Fitting a helical minibinder to a sigma factor domain protein

A binder at this site has to cover a largely nonpolar surface of leucine, valine, methionine and aromatic side chains, bordered by acidic residues. Burying such a surface can drive association, but any polar group buried with it gives up its contact with water. The target was an RNA polymerase sigma factor 70 region 4 type 2 domain-containing protein from Actinomycetota, possibly a single domain of it. All structures and changes in binding described here came from a computational model judging predicted interfaces, and none was measured.

Target sequence: MSRGGPVAGFDEVLGELLDAAAPRLATYGYLLTGSQHAGEDLVQDAIVKVFVRRRRIPNVRAAEGYVRAAMRTLHIDAMRREGLWRRAMPGQVATTAGDDPADAVAAQDAMGRALVTLSPQERVAVVLRYFDDLTVPAVAAAMGLADGTVKRYLSNALDKLAAVIGNEDFDVERIAVIERGE

Starting binder, 74 residues: MNKIFYYVAQFLYFVVMEKMLDDLLDSDDDNDDEVKKLKKFLKKFFKKLEKLVKDDDELKKESYEFYDYFSKKL

The two are predicted to dock like this:
């Protein structure tokens, strides 16, 4: 029997989202922000916005999409509002809570190194283009950039990722050593 | 187990494979050698994903979907 009438899926959809999709949302937040902690905060903020604003969410897949859309809007707006694009903060030494969670990700150095090589704007462009499957014009609109600028960010990002992750010398030698050390 | 690490790896491998596949499909010469190289990368990435899957049935299914997606295009 259905529980909860017109909003009868609301708690159920949220529960399924947290159970089945939370790792993918956390991944999305990590990819956007470069920080596991900041990404988790972004997921939480986005979930609140989506589930407070909407009366109906038809299923978990739609909920995940709405949350991702909220996450990118919140992230881009926050970066613009905080002025992080304009200059570095003088005298700031960031010792954040992210140091501890980075140990689990650092066990796979190639992935972490690949992400660190991307600028914040390159990272957002790649995520929107390939995780969200947005067109270049749609990515440009979301980022407030010209299409050509987005194309340049994507090209640079793909070259950087291919160099770190797809590099035959790096991957082949690392894999061979690991397999023999077993 | 960290599902986030699996999804980060899968995403990055997907992006790299898409770029390599697009480069291959724009070339119309000597497809067999380039296809063989791309199949080698796909197998390497799939093998790495398998180590991250462990006993998770959902991730196992997603890793096969990743492999199958690119295998059909090669």
């Amino acid at each position: 029997m259905s529980r909860g009438g017109p909003v009868a899926g609301f708690d159920e959809v949220l529960g399924e989202l947290l159970d089945a999709a939370a790792p993918r949302l956390a991944t999305y937040g990590y990819l956007l922000t470069g920080s596991q902690h900041a990404g988790e905060d972004l997921v939480q903020d986005a979930i609140v916005k989506v589930f407070v604003r909407r009366r109906r969410i038809p299923n978990v897949r739609a909920a995940e999409g709405y949350v991702r859309a909220a996450m990118r809007t919140l992230h881009i707006d926050a970066m613009r509002r905080e002025g992080l694009w304009r200059r570095a903060m003088p005298g700031q030494v960031a010792t954040t809570a992210g140091d501890d969670p980075a140990d689990a990700v650092a066990a796979q150095d190639a992935m972490g190194r690949a992400l660190v090589t991307l600028s914040p704007q390159e990272r957002v462009a790649v995520v929107l283009r390939y995780f969200d499957d947005l067109t270049v014009p749609a990515v440009a609109a979301a980022m407030g950039l010209a299409d050509g600028t987005v194309k340049r960010y994507l090209s640079n990002a793909l070259d950087k990722l291919a160099a770190v992750i797809g590099n035959e010398d790096f991957d082949v030698e690392r894999i061979a050593v690991i397999e023999r050390g077993e | 187990m960290n599902k986030i690490f699996y999804y980060v790896a899968q995403f990055l491998y997907f992006v790299v494979m898409e770029k390599m596949l697009d480069d291959l499909l724009d070339s119309d010469d000597d497809n067999d050698d380039e296809v063989k190289k791309l199949k080698k990368f796909l197998k390497k990435f799939f093998k790495k994903l398998e180590k991250l899957v462990k006993d998770d049935d959902e991730l196992k299914k997603e890793s096969y979907e990743f492999y199958d997606y690119f295998s059909k295009k090669l």

The starting binder laid its first helix across the site, from Lys3 beside the target's Pro23 to Lys19 beside the target's Asp159. From the second helix, Phe41 and Phe45 reached the target's Gly166 and Ile165. Each variant was made by editing the best binder so far, the incumbent, and was compared with it.

The first variant, Ile4Val/Lys19Tyr/Met20Leu, improved the modelled interface. Near the start of the first helix, Val4 kept the contact that Ile4 had made with the target's Ala26 and also reached Tyr30. Further along, Lys19 had lain against the target's Leu158 and formed a salt bridge with Asp159, whereas Tyr19 met Leu158 and hydrogen-bonded to Asp159. A ring tipped with a hydroxyl plausibly suits this boundary between nonpolar and acidic surface. Neither residue at position 20 engaged the target consistently. The binder also moved, and no single edit could take the credit. All three were carried forward.

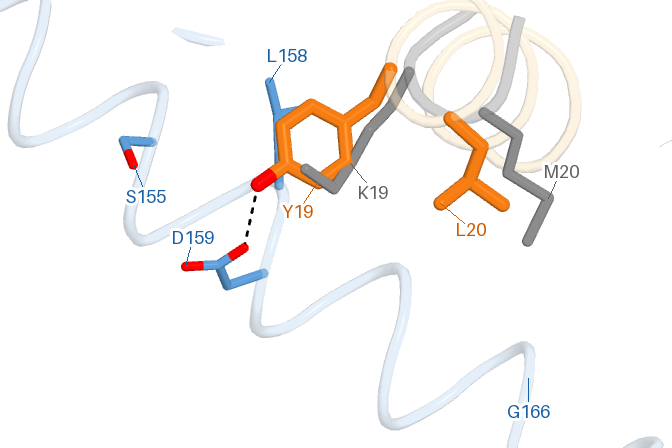
Lys19Tyr and Met20Leu near the target's Leu158 and Asp159, with old side chains in gray, new ones in orange and target residues in blue. Dashes in these pictures mark polar contacts in a single prediction; the text goes by what most predictions agree on, which may be fewer bonds.

Val4Phe/Leu12Lys/Lys48Glu was expected to reduce affinity sharply and was discarded. The model could not place this variant reliably, so its new contacts were unknown. In the incumbent, Leu12 sat in the middle of the first helix against the target's Met111, Leu115 and Leu161, a poor environment for a charge. Lys48, on the second helix, paired with the target's Glu168, which a glutamate would tend to repel. Phenylalanine might also have crowded the target's Ala26 and Tyr30. Any of these could have contributed.

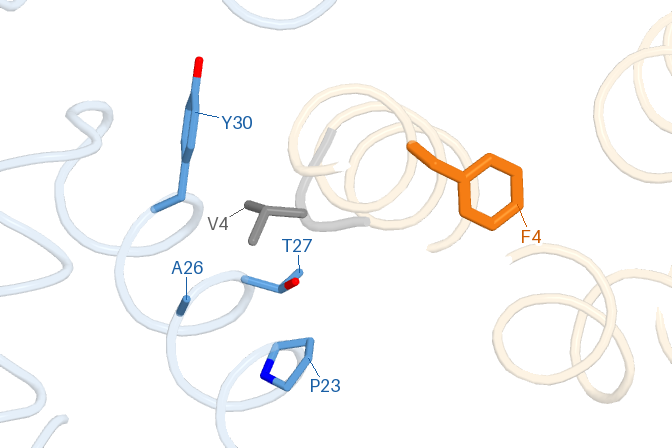
Val4Phe, laid onto the incumbent's pose, with the target's Pro23, Ala26, Thr27 and Tyr30.

With Tyr13Glu alone, the modelled interface deteriorated severely, and no dependable binding arrangement emerged. Tyr13 had extended from the first helix over the target's Met111 and Ile165. The likely explanation was that a carboxylate, costly to strip of water, made a poor substitute for a broad ring on those nonpolar side chains. Tyr13 stayed.

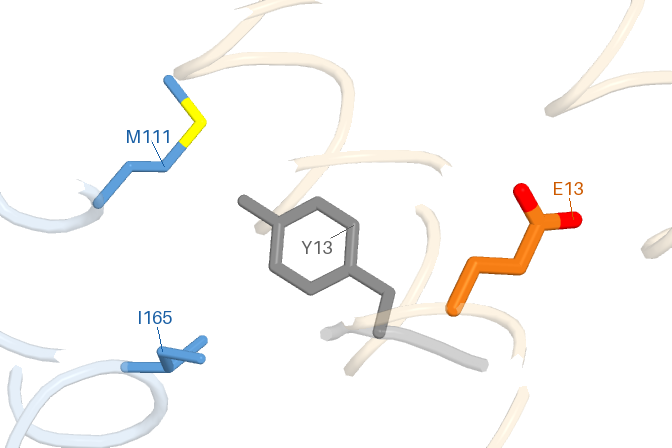
Tyr13Glu beside the target's Met111 and Ile165.

Phe11Tyr added just one hydroxyl, and it was predicted to reduce affinity greatly. Phe11, in the first helix, had nestled among the target's Leu31, Val126, Tyr130 and Phe131. Tyrosine kept the contacts with Leu31, Tyr130 and Phe131 and hydrogen-bonded to the backbone of Val126 and Phe131, but no longer packed against Val126. Presumably the new bonds did not repay the cost of burying a polar group in this pocket. The edit was dropped.

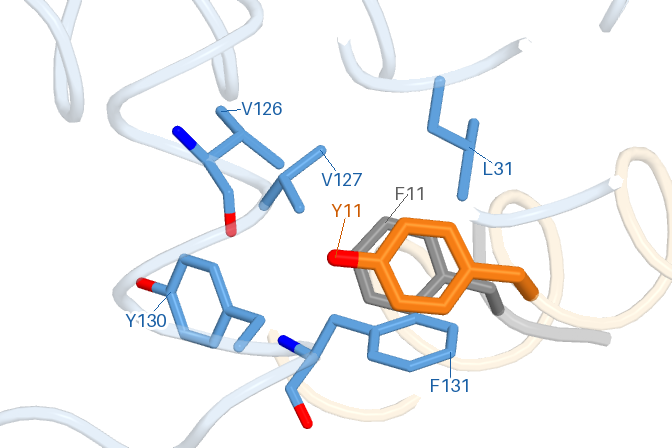
Phe11Tyr among the target's Leu31, Val126, Tyr130 and Phe131.

The modelled interface improved with Phe5Gln. Early in the first helix, Phe5 had rested against the target's Asp109, while Gln5 made no lasting contact. The binder resettled, bringing Tyr19 against the target's Asp159 and Phe41 against Gly166, and drawing Tyr7 away from Pro23. A nonpolar ring beside a carboxylate may have been a poor match whose removal let the helix sit better, although that was only an inference. This variant became the incumbent.

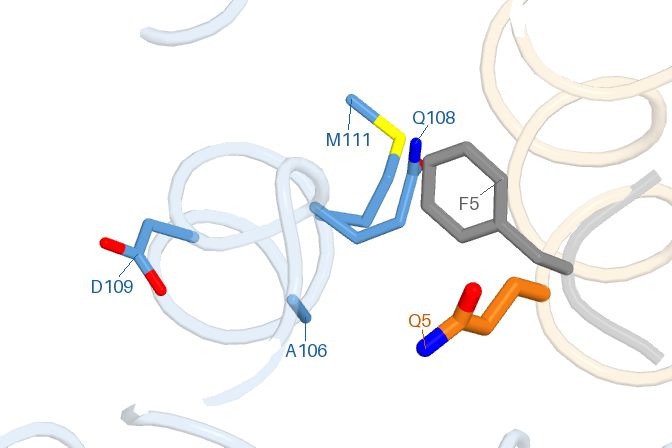
Phe5Gln near the target's Gln108, Asp109 and Met111.

Leu12Met/Leu52Tyr caused a large deterioration in the modelled interface and was not kept. Met12 touched the same target residues as Leu12 had, Met111, Leu115 and Leu161, and position 52 on the second helix stayed clear of the target either way. The binder shifted, however, parting Val4 from the target's Ala26, Tyr19 from its packing against Asp159, and Phe41 from Gly166. Flexible methionine may have seated the helix less well than branched leucine, or Tyr52 may have disturbed the binder's own fold.

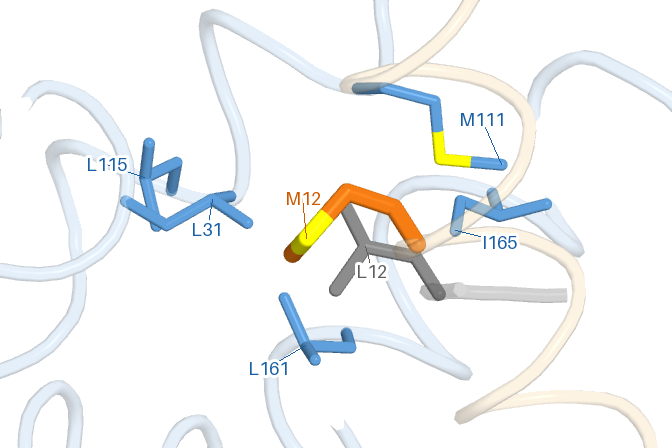
Leu12Met with the target's Met111, Leu115, Leu161 and Ile165.

Next came Val4Lys/Phe11Tyr, which was expected to reduce affinity heavily. The model found no trustworthy placement for it. Val4 had touched the target's Ala26, and Phe11 had filled the pocket of Leu31, Val126, Tyr130 and Phe131. Since Phe11Tyr had already been very damaging alone, this result said little about lysine at position 4. The incumbent stood.

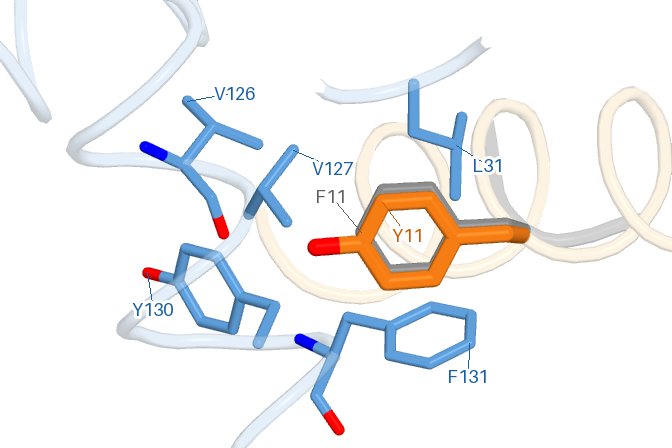
Phe11Tyr, laid onto the incumbent's pose, with the target's Leu31, Val126, Tyr130 and Phe131.

Leu21Ile/Asp23Lys left the modelled interface about as good as before. Both positions lay late in the first helix, and neither had engaged the target consistently. Ile21 remained uninvolved, while Lys23 grazed the target's Asp159 and the binder moved. The charges were complementary, but such a fleeting encounter was probably worth little. Neither edit was retained.

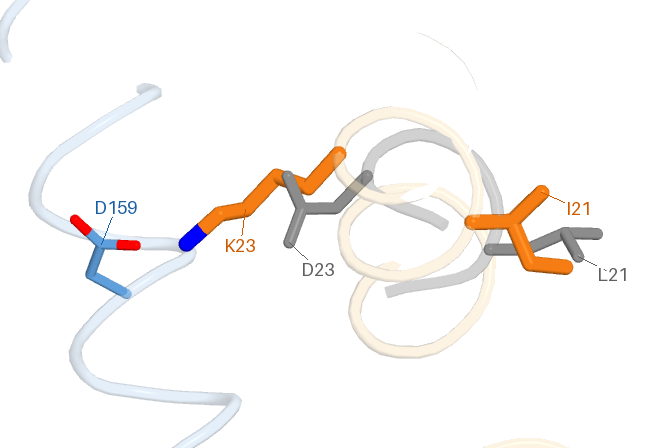
Asp23Lys and Leu21Ile, shown with the target's Asp159.

For Tyr7Trp/Leu20Glu, the modelled interface deteriorated drastically, leaving the binder's position uncertain. On the first helix, Tyr7 had leaned on the target's Thr27, and Leu20 had brushed Ala162. The larger indole might not have fitted, or the glutamate might have been unwelcome near the target's acidic border. The two effects could not be separated, and both edits were dropped.

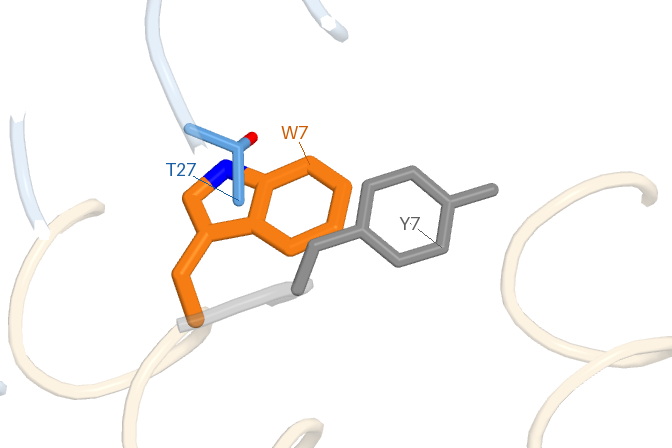
Tyr7Trp, laid onto the incumbent's pose, beside the target's Thr27.

Met1Ser/Phe41Leu was expected to enhance affinity. At the binder's N-terminus, Met1 had stayed off the target, and Ser1 came into faint contact with the target's Gln36. On the second helix, Phe41 had rested on the target's Gly166, which the smaller Leu41 only skimmed. The binder again adjusted its position. These marginal contacts did not explain the gain, and neither edit was tested alone. Both entered the incumbent.

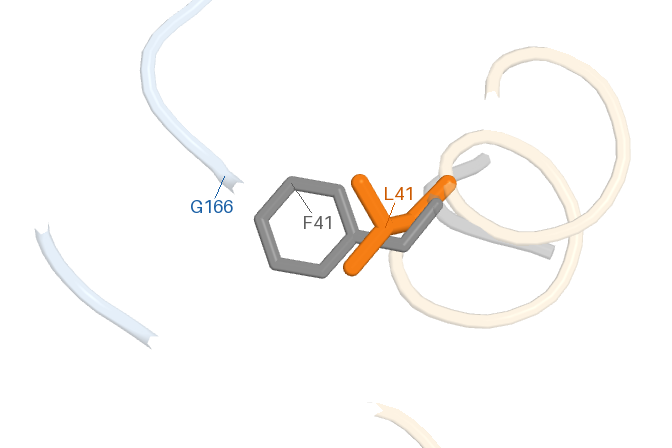
Phe41Leu beside the target's Gly166.

Tried by itself, Asp23Lys made no appreciable difference to predicted affinity. As before, Asp23 had no regular partner on the target, and lysine only just reached the target's Asp159. Water competes well for exposed charges, which could explain why this pairing added so little. The incumbent kept its aspartate.

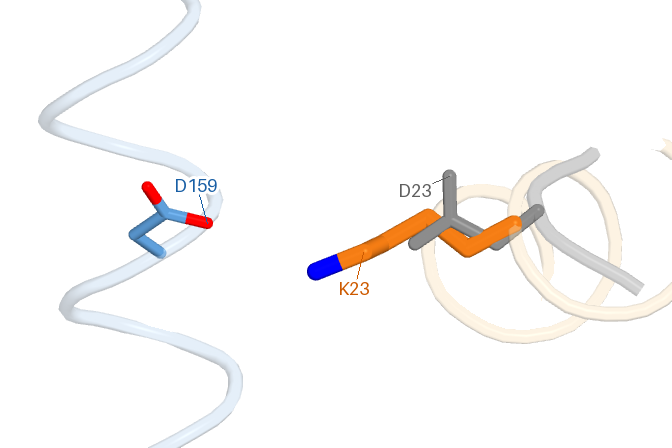
Asp23Lys near the target's Asp159.

Under Tyr19Ile/Lys48Glu the modelled interface deteriorated markedly. Tyr19 had spanned the target's Leu158, Asp159 and Ala162 and hydrogen-bonded to Asp159, but the shorter Ile19, with no hydroxyl, met only Leu158. Lys48 had by then formed a salt bridge with the target's Asp171, and Glu48 made no lasting contact. As the binder moved, Val15 gained the target's Val126, Val16 traded Ala162 for Ile165, and Val4 lost Ala26. Losing both polar links to the acidic border was a plausible cause, though their shares were unknown. The variant was set aside.

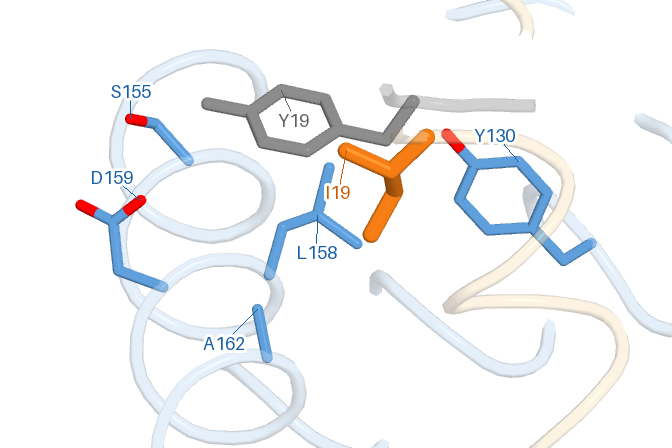
Tyr19Ile with the target's Leu158, Asp159 and Ala162.

Predicted affinity was essentially unchanged by Val53Ala. This second-helix position made no sustained contact with the target as either residue, so trimming it presumably took nothing from the interface. The edit was not carried forward.

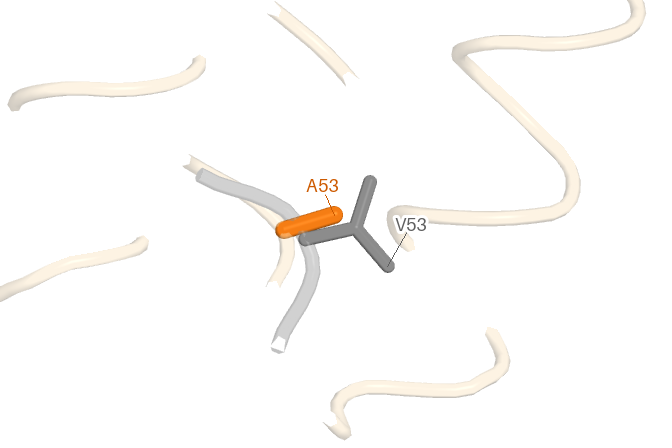
Val53Ala, with no target residue close enough to be drawn.

Val15Trp was expected to reduce affinity steeply, and the model could not settle on a bound arrangement. Val15 had sat on the contact face of the first helix against the target's Tyr130. Tryptophan is also hydrophobic but far larger, and it probably could not fit without prying the helix away. Valine remained.

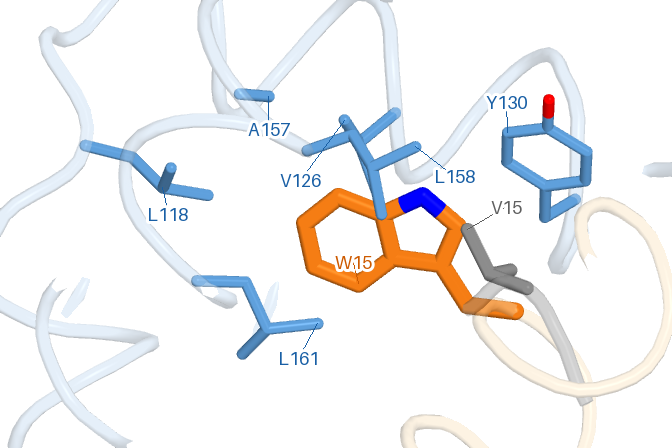
Val15Trp near the target's Val126, Tyr130, Leu158 and Leu161.

Ala9Val/Phe11Arg/Lys48Arg made the modelled interface deteriorate substantially. Arg11 kept contact with the target's Phe131, hydrogen-bonded to the backbone of Tyr130 and formed a salt bridge with Asp133, but abandoned Leu31 and Val126. Ala9 had touched the target's Met111, whereas Val9 merely grazed Asp109. Arg48 lost the salt bridge to the target's Asp171 and only brushed Ile165 and Glu168. The binder was displaced, with Tyr7 and Val8 leaving the target's Thr27 as Val4 moved onto it. As with Tyr11, new polar bonds apparently failed to replace nonpolar packing, although the other edits may have shared the blame. None was kept.

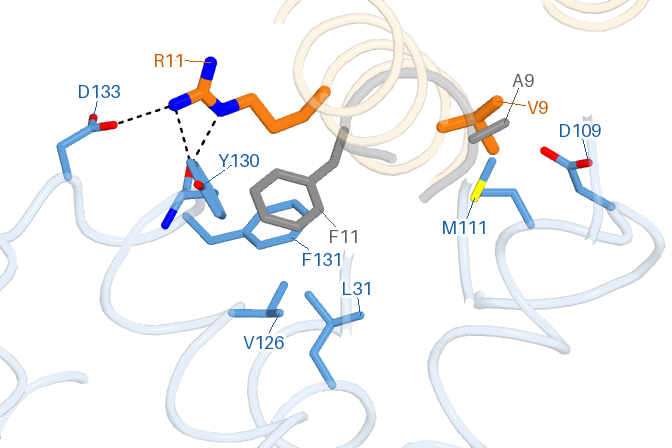
Phe11Arg and Ala9Val with the target's Asp109, Met111, Tyr130, Phe131 and Asp133.

A large fall in affinity was predicted for Ala9Leu/Phe11Leu/Leu12Gln, which the model could not position with any certainty. The edits added bulk where Ala9 met the target's Met111, removed the ring from Phe11's pocket, and put an amide where Leu12 met the target's Met111, Leu115, Leu161 and Ile165. Each could have disrupted the central packing, and the incumbent was retained.

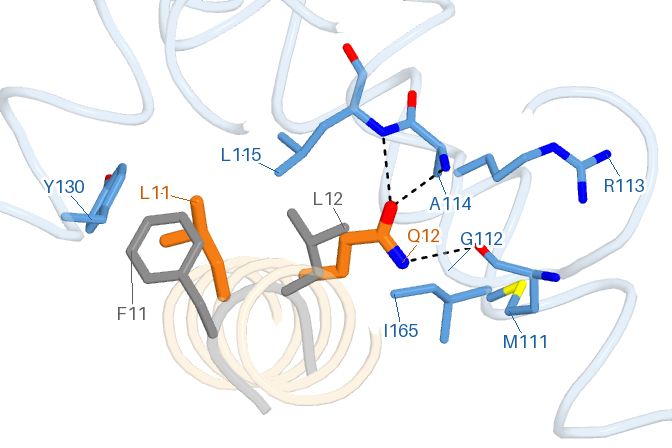
Leu12Gln and Phe11Leu with the target's Met111, Leu115, Tyr130 and Ile165.

The best design overall therefore carried Met1Ser/Ile4Val/Phe5Gln/Lys19Tyr/Met20Leu/Phe41Leu. Its interface was predicted with confidence and was greatly improved over the starting model.

Final binder: SNKVQYYVAQFLYFVVMEYLLDDLLDSDDDNDDEVKKLKKLLKKFFKKLEKLVKDDDELKKESYEFYDYFSKKL

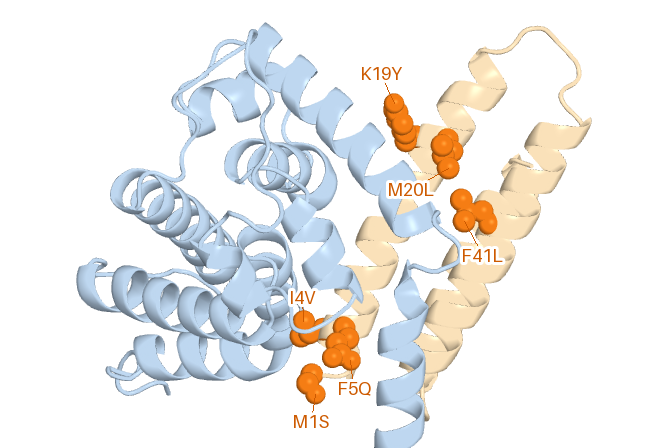
The final complex, with the target in pale blue, the binder in pale orange and side chains that differ from the start as orange spheres.

For this target, the predictions favored a closely fitted nonpolar face on the binder's first helix. Single edits gave the clearest evidence: they supported phenylalanine at 11 in the pocket of the target's Leu31, Val126, Tyr130 and Phe131, tyrosine at 13 over Met111 and Ile165, and a compact valine at 15 against Tyr130. Leucine at 12, beside the target's Met111, Leu115 and Leu161, was never bettered, though it was only changed alongside other residues. The binder's Val4, Tyr7, Val8, Ala9, Val16 and Phe45 extended this packing.

At the edges, the predictions favored glutamine over phenylalanine at binder position 5 and, less cleanly, Tyr19 and Lys48 as partners for the target's Asp159 and Asp171. The tested changes at binder positions 21, 23 and 53 mattered little. The predictions argued against polar or charged groups at 11, an acid at 13 and a bulky ring at 15, and new hydrogen bonds did not rescue variants that gave up central packing.